The target is a PPOX class F420-dependent oxidoreductase from Nocardioides zeae. The site combines a helical stretch rich in leucine and arginine with neighboring strands and loops, and the binder is a nanobody.

Target sequence: MAPTTPASPPVADEKYVVLTTFTKDGRPKPTPVWIVPFEGAAAVWTVRDSWKVKRVRASGRVQVQGSDVRGKRTHGPTYAGVGRLLDDETSARVAREVVRKYGLFGRLTVLGSRLRRGGAGTVGILLEVERAEG

Starting nanobody: QVQLQESGGGLVQAGGSLRLSCAASGRTDDIIAMGWFRQAPGTEREFVAAILTIVGTTYYADSVKGRFTISIDKAKNTVYLQMNSLKPEDTAVYYCAALDAGRDLSPYMYWGQGTQVTVSS

This is the structural model for those sequences.
Amino acid sequence: MAPTTPASPPVADEKYVVLTTFTKDGRPKPTPVWIVPFEGAAAVWTVRDSWKVKRVRASGRVQVQGSDVRGKRTHGPTYAGVGRLLDDETSARVAREVVRKYGLFGRLTVLGSRLRRGGAGTVGILLEVERAEG
Amino acid sequence: QVQLQESGGGLVQAGGSLRLSCAASGRTDDIIAMGWFRQAPGTEREFVAAILTIVGTTYYADSVKGRFTISIDKAKNTVYLQMNSLKPEDTAVYYCAALDAGRDLSPYMYWGQGTQVTVSS
Repeated sequence: MAPTTPASPPVADEKYVVLTTFTKDGRPKPTPVWIVPFEGAAAVWTVRDSWKVKRVRASGRVQVQGSDVRGKRTHGPTYAGVGRLLDDETSARVAREVVRKYGLFGRLTVLGSRLRRGGAGTVGILLEVERAEG
Repeated sequence: QVQLQESGGGLVQAGGSLRLSCAASGRTDDIIAMGWFRQAPGTEREFVAAILTIVGTTYYADSVKGRFTISIDKAKNTVYLQMNSLKPEDTAVYYCAALDAGRDLSPYMYWGQGTQVTVSS
């Protein structure tokens, strides 16, 4: 029997995505981020003191779609669902997945960010999302 | 928002040396690493060397280890690549790169316009 963990959504294999979080009044706020497959779902690793984290903490509503590096052009289906902030230990595991997926750039990004911000300055967001056909 | 200006390229005989410079200007506050890539005609751009801007940790492609040295002048936002024992295989356009982690951790790589290095036999 194959592994018991469900396969992550295909969007977790994208090199770049636009993660959309929402304001209290429902306005979409897209940001380009890196994404990794993580424990049957997807995850992003980002700055704890950021608006996307504040929005996820407030509502949890997220959308994600493949994109170019700056999030200006998107491709593929939109995925929608719930984002959840991860604790420090789990966030560290997400960071290790960033290093695995993005190689040298991942390693430079994780190490440089930790030196700049300290370990507590970053957080993982678990993305429990499904393809959202409009 | 970040401009990278390379200099120092040129023609040199095999076994010789060159020193490349790359000055970063503009909004450089969130640059966490700088480095060099190269591209020869008909090939993909390949990694050469990188340095973490805060602590100075360095990384090198296997093909240049022991021959190339990357360094940084933090006060000038300038990275250098000292290239010794040059081989014809090192002939390429060398591109400076800067990794911007951003305040929102949206990693982005800025690129210079490149400087030609030609190593004759």

Numbering runs sequentially along each chain, with no antibody scheme. All structures and binding effects here are model predictions, so experiments could tell a different story.

At the start, the nanobody's CDR1, CDR2 and framework phenylalanines cover the target's helical stretch from Leu104 to Arg116. CDR3 touches it too and reaches across to target Pro32, Trp45, Lys52 and Arg70. Each candidate is made from, and compared with, the best so far, which I'll call the working design.

The first candidate is I32V+S106V, and its predicted effect is negative. Binder Val32 keeps the isoleucine's contact with target Gly112 but no longer reaches Thr109. Binder Val106 adds contact with target Tyr16 and Val33, but lacks the hydroxyl that hydrogen bonds serine to the Pro32 backbone. The extra nonpolar contact may not repay that bond.

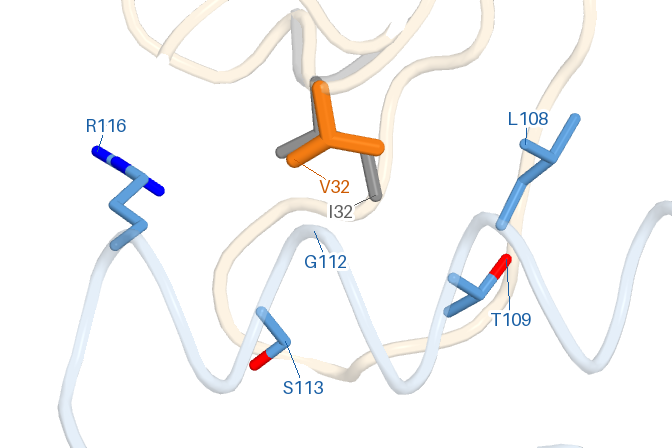
I32V beside target Thr109 and Gly112, with the old side chain gray, the new one orange and target residues blue. Dashes in these pictures mark polar contacts in a single prediction; some don't hold up in repeat predictions, and the text doesn't count them.

D104S+S106V is expected to hurt. Binder Asp104 makes backbone hydrogen bonds to target Thr46 and Lys52 and a salt bridge to the lysine, whereas the neutral serine finds no stable partner. Binder Val106 again gives up the bond to target Pro32, so CDR3 probably loses polar anchoring at both positions.

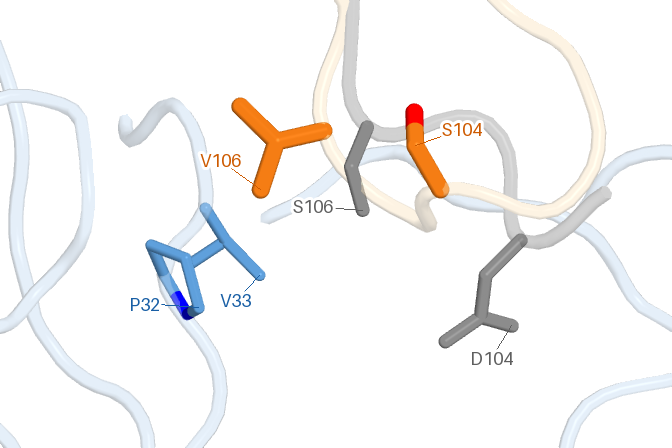
D104S+S106V near target Pro32 and Val33, with the old binder overlaid on the new pose.

Y59F+A101V brings a large predicted gain and becomes the working design. Without its hydroxyl, binder Phe59 still lies against target Arg107 and Leu108 and adds Leu111. Binder Ala101 only grazes target Arg117, while valine grazes Thr109, Ser113 and Arg116. Nearby, binder Arg103 gains a backbone hydrogen bond to target Arg117. A less polar ring plausibly suits the leucines, but either replacement could be responsible.

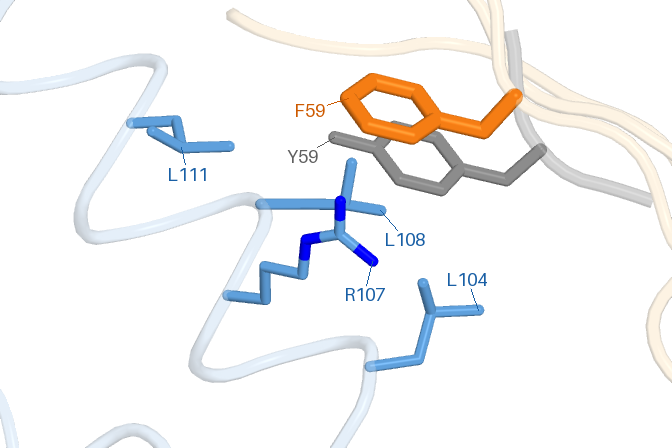
Y59F among target Leu104, Arg107, Leu108 and Leu111.

On this new background, I32V+S106V gives a large predicted loss. The local changes repeat those seen earlier, but backbone hydrogen bonds also disappear from binder Arg103 to target Arg117 and from binder Asp104 to target Lys52. That suggests a disturbance spreading along CDR3.

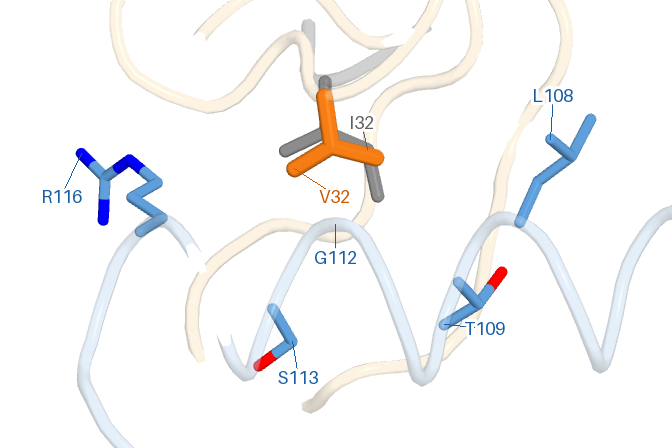
I32V with target Leu108, Thr109, Gly112 and Ser113.

For I32V+L52D, the predicted effect is negative. Binder Val32 again retains only target Gly112. Binder Leu52 sits loosely by target Leu108, Leu111, Gly112 and Leu115, and aspartate merely brushes Leu111 and Leu115. Placing a charge beside leucines with no partner is a likely cost.

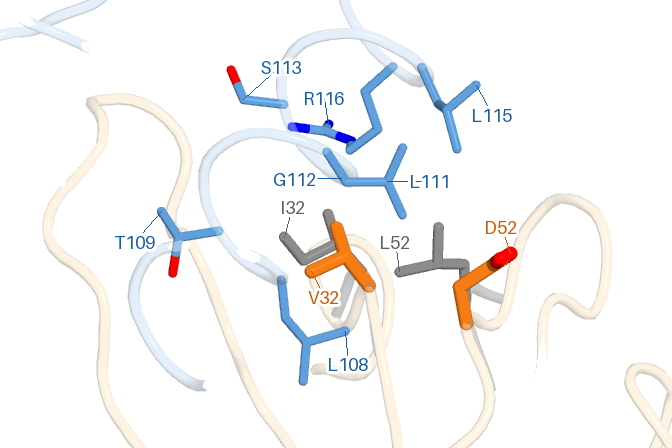
I32V+L52D facing target Leu108, Leu111, Gly112 and Leu115.

D30Q+R103K leaves predicted binding about unchanged, so the working design stays. Binder Gln30 cannot keep aspartate's salt bridge to target Arg116, and binder Lys103 trades the backbone bond to target Arg117 for glancing contact. Apparently neither interaction is essential here.

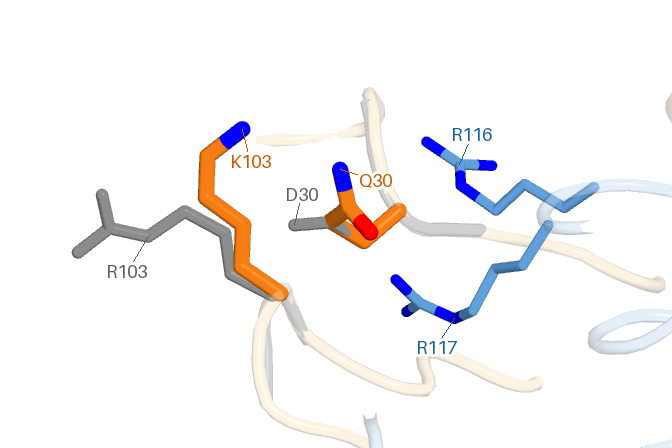
D30Q+R103K beside target Arg116 and Arg117.

I32N+I54R is expected to hurt badly. Binder Asn32 gains a hydrogen bond to the target's Leu108 backbone but loses Thr109. Where binder Ile54 rests against target Arg116, arginine only skims Leu115 and Arg116. Charge repulsion and the loss of nonpolar surface could both contribute.

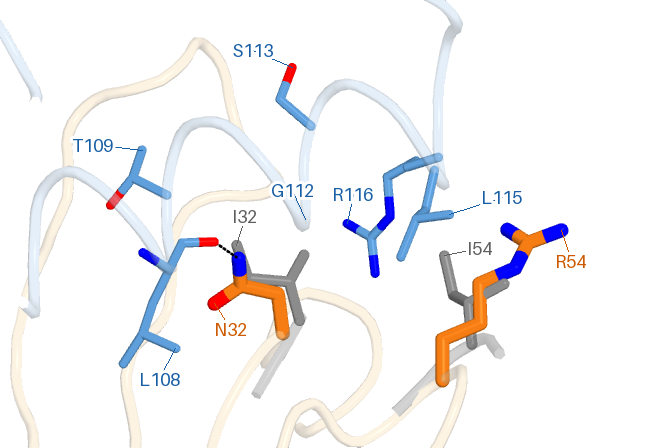
I32N+I54R near target Leu108, Gly112, Leu115 and Arg116.

With L99W+L105M, the predicted loss is large, and the complex cannot be modelled reliably. In the working design, binder Leu99 contacts target Leu108 and Thr109, while binder Leu105 nestles against target Trp45, Thr46 and Val47. Tryptophan may be too bulky, but there are no trustworthy new contacts to check that against.

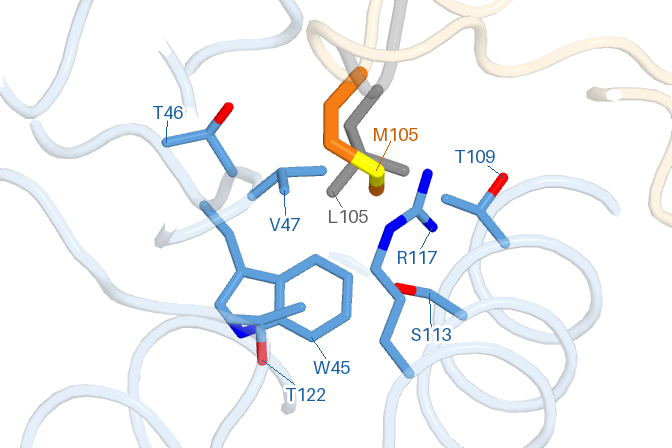
L105M with target Trp45, Thr46 and Val47.

I32V+I54L has a positive predicted effect, and both replacements carry forward. Binder position 54 moves its contact from target Arg116 to Leu115, a natural partner for leucine. Binder Val32 lets go of target Thr109, which binder Val101 picks up, and binder Phe59 loses target Arg107. This suggests that the earlier I32V candidates suffered mainly from their other replacement, though it doesn't show that valine itself helps.

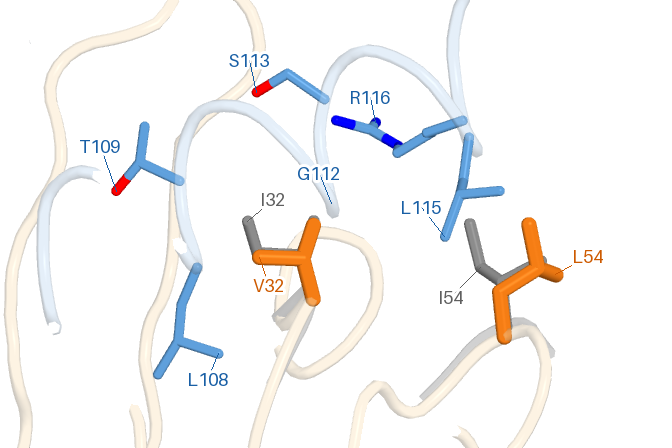
I32V+I54L along target Thr109, Gly112, Leu115 and Arg116.

A large predicted loss follows from L99T+Y108L. Binder Thr99 hydrogen bonds to target Thr109 and touches Phe105, but gives up Leu108. At binder position 108, leucine leaves tyrosine's partners, target Val69 and Arg70, for Val33 and Trp34. The nanobody shifts and loses backbone bonds to target Arg117 and Lys52, so the original side chains may help seat CDR3.

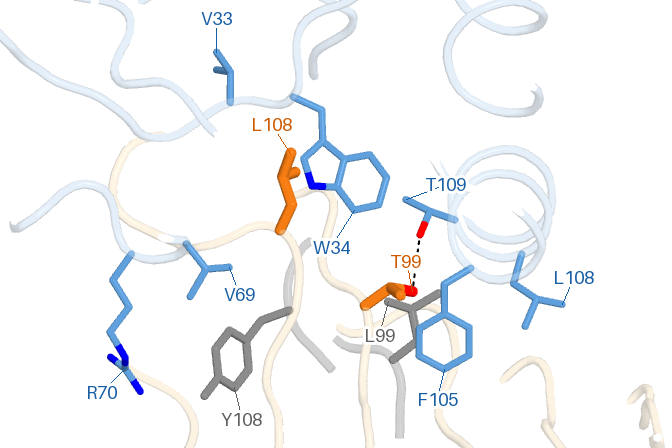
L99T+Y108L with target Val33, Trp34, Val69, Arg70, Phe105 and Thr109.

The predicted effect of L99E+L105I is strongly negative. Binder Glu99 also bonds to target Thr109 while losing Leu108. Binder Ile105 drops leucine's contacts with the target's Trp45 to Val47 strand and only grazes Pro32, while CDR3 hydrogen bonds rearrange. A charge in nonpolar surroundings and branching close to the backbone are both plausible causes.

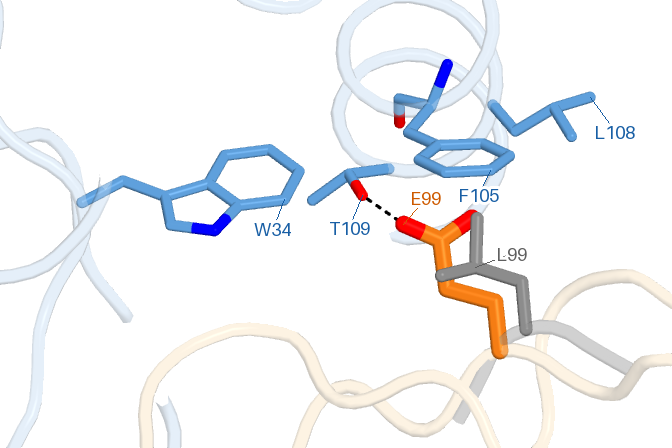
L99E among target Trp34, Phe105, Leu108 and Thr109.

V101N+Y110D is expected to hurt considerably. Binder Asn101 loosens valine's contact with target Thr109. Binder Asp110 loses tyrosine's hydrogen bond to target Arg70, perhaps being too short despite its complementary charge. Other CDR3 hydrogen bonds, to target Pro32, Lys52 and Arg117, go as well.

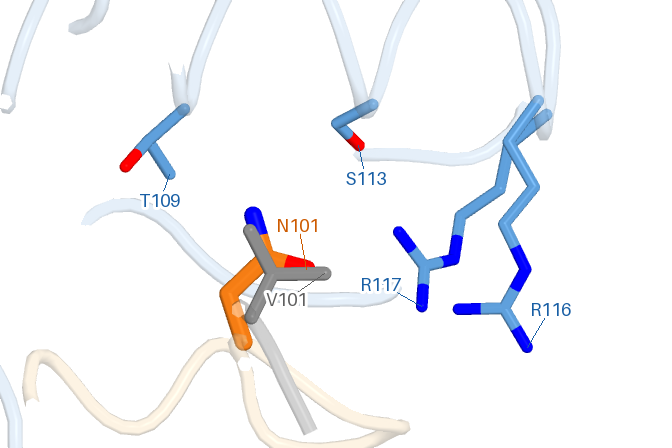
V101N near target Thr109, Ser113, Arg116 and Arg117.

V32W+V55I produces a large predicted loss. Binder Ile55 touches target Leu115 just as valine does, while binder Trp32 extends beyond target Gly112 to Ser113, Arg116 and Arg117. However, binder Leu99 loses target Thr109, and binder Gly102 and Asp104 lose backbone bonds to target Arg117 and Lys52, respectively. The big ring may gain its contacts by crowding CDR3.

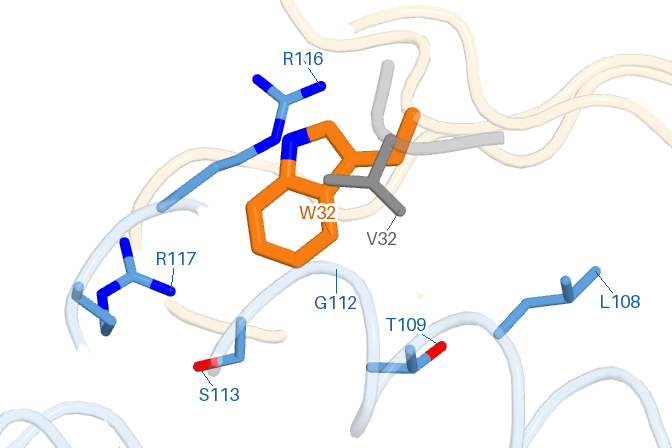
V32W beside target Gly112, Ser113, Arg116 and Arg117.

V101I+M109I is expected to help, and the pair joins the working design. Binder Ile101 keeps target Thr109 and adds Ser113, while binder Ile109 sits against target Phe105 as methionine does. A slightly longer side chain at 101 may fill space better, and a less flexible one at 109 may be cheaper to immobilize, but their shares can't be separated.

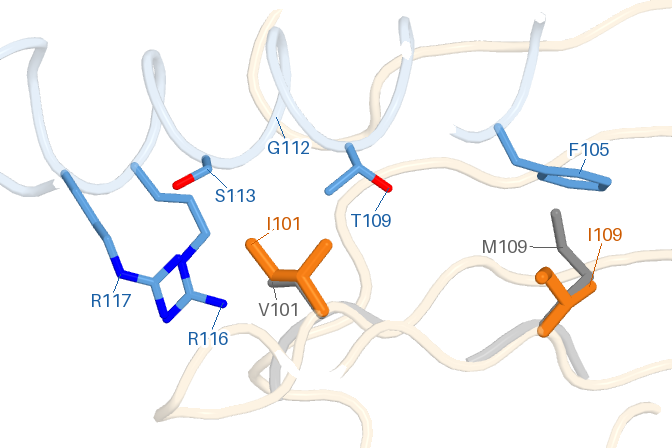
V101I+M109I with target Phe105, Thr109 and Ser113.

D30A+L54F comes out as a predicted loss. Binder Ala30 forfeits the salt bridge to target Arg116, and binder Phe54 loses leucine's hold on target Leu115 without settling elsewhere. Since that salt bridge seemed dispensable earlier, I suspect the phenylalanine more.

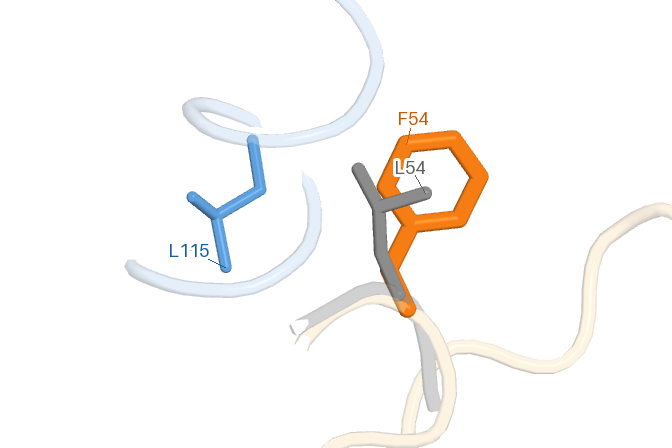
L54F next to target Leu115.

The best design overall carries I32V+I54L+Y59F+A101I+M109I. It shows a large predicted gain over the start, with a confidently modelled interface.

Final nanobody: QVQLQESGGGLVQAGGSLRLSCAASGRTDDIVAMGWFRQAPGTEREFVAAILTLVGTTFYADSVKGRFTISIDKAKNTVYLQMNSLKPEDTAVYYCAALDIGRDLSPYIYWGQGTQVTVSS

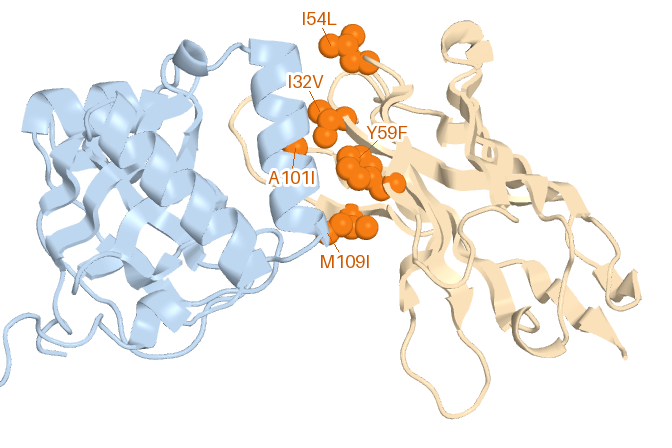
The whole final complex, with the target pale blue, the binder pale orange and side chains that differ from the start as orange spheres.

Along the target's helical stretch, the predictions favor nonpolar side chains of the right size. That means binder Val32 opposite target Gly112, binder Leu52, Leu54 and Val55 over target Leu111 and Leu115, and binder Phe59, Leu99 and Ile101 across target Leu108, Thr109 and Ser113. Binder Ile109 and the framework aromatics cover target Leu104 and Phe105.

They also favor preserving CDR3's anchors: binder Asp104 bonded to target Thr46 and Lys52, binder Leu105 on the Trp45 strand, the binder's Ser106 hydroxyl at target Pro32, and binder Tyr108 and Tyr110 at target Arg70. Binder positions 30 and 103 look more forgiving.

Because the replacements come in pairs, single-position lessons remain inferences. Still, the predictions argue against charges at binder positions 52, 54 and 99, bulky aromatics at 32, 54 and 99, asparagine at 32 or 101, and any new contact that comes at the price of unseating CDR3.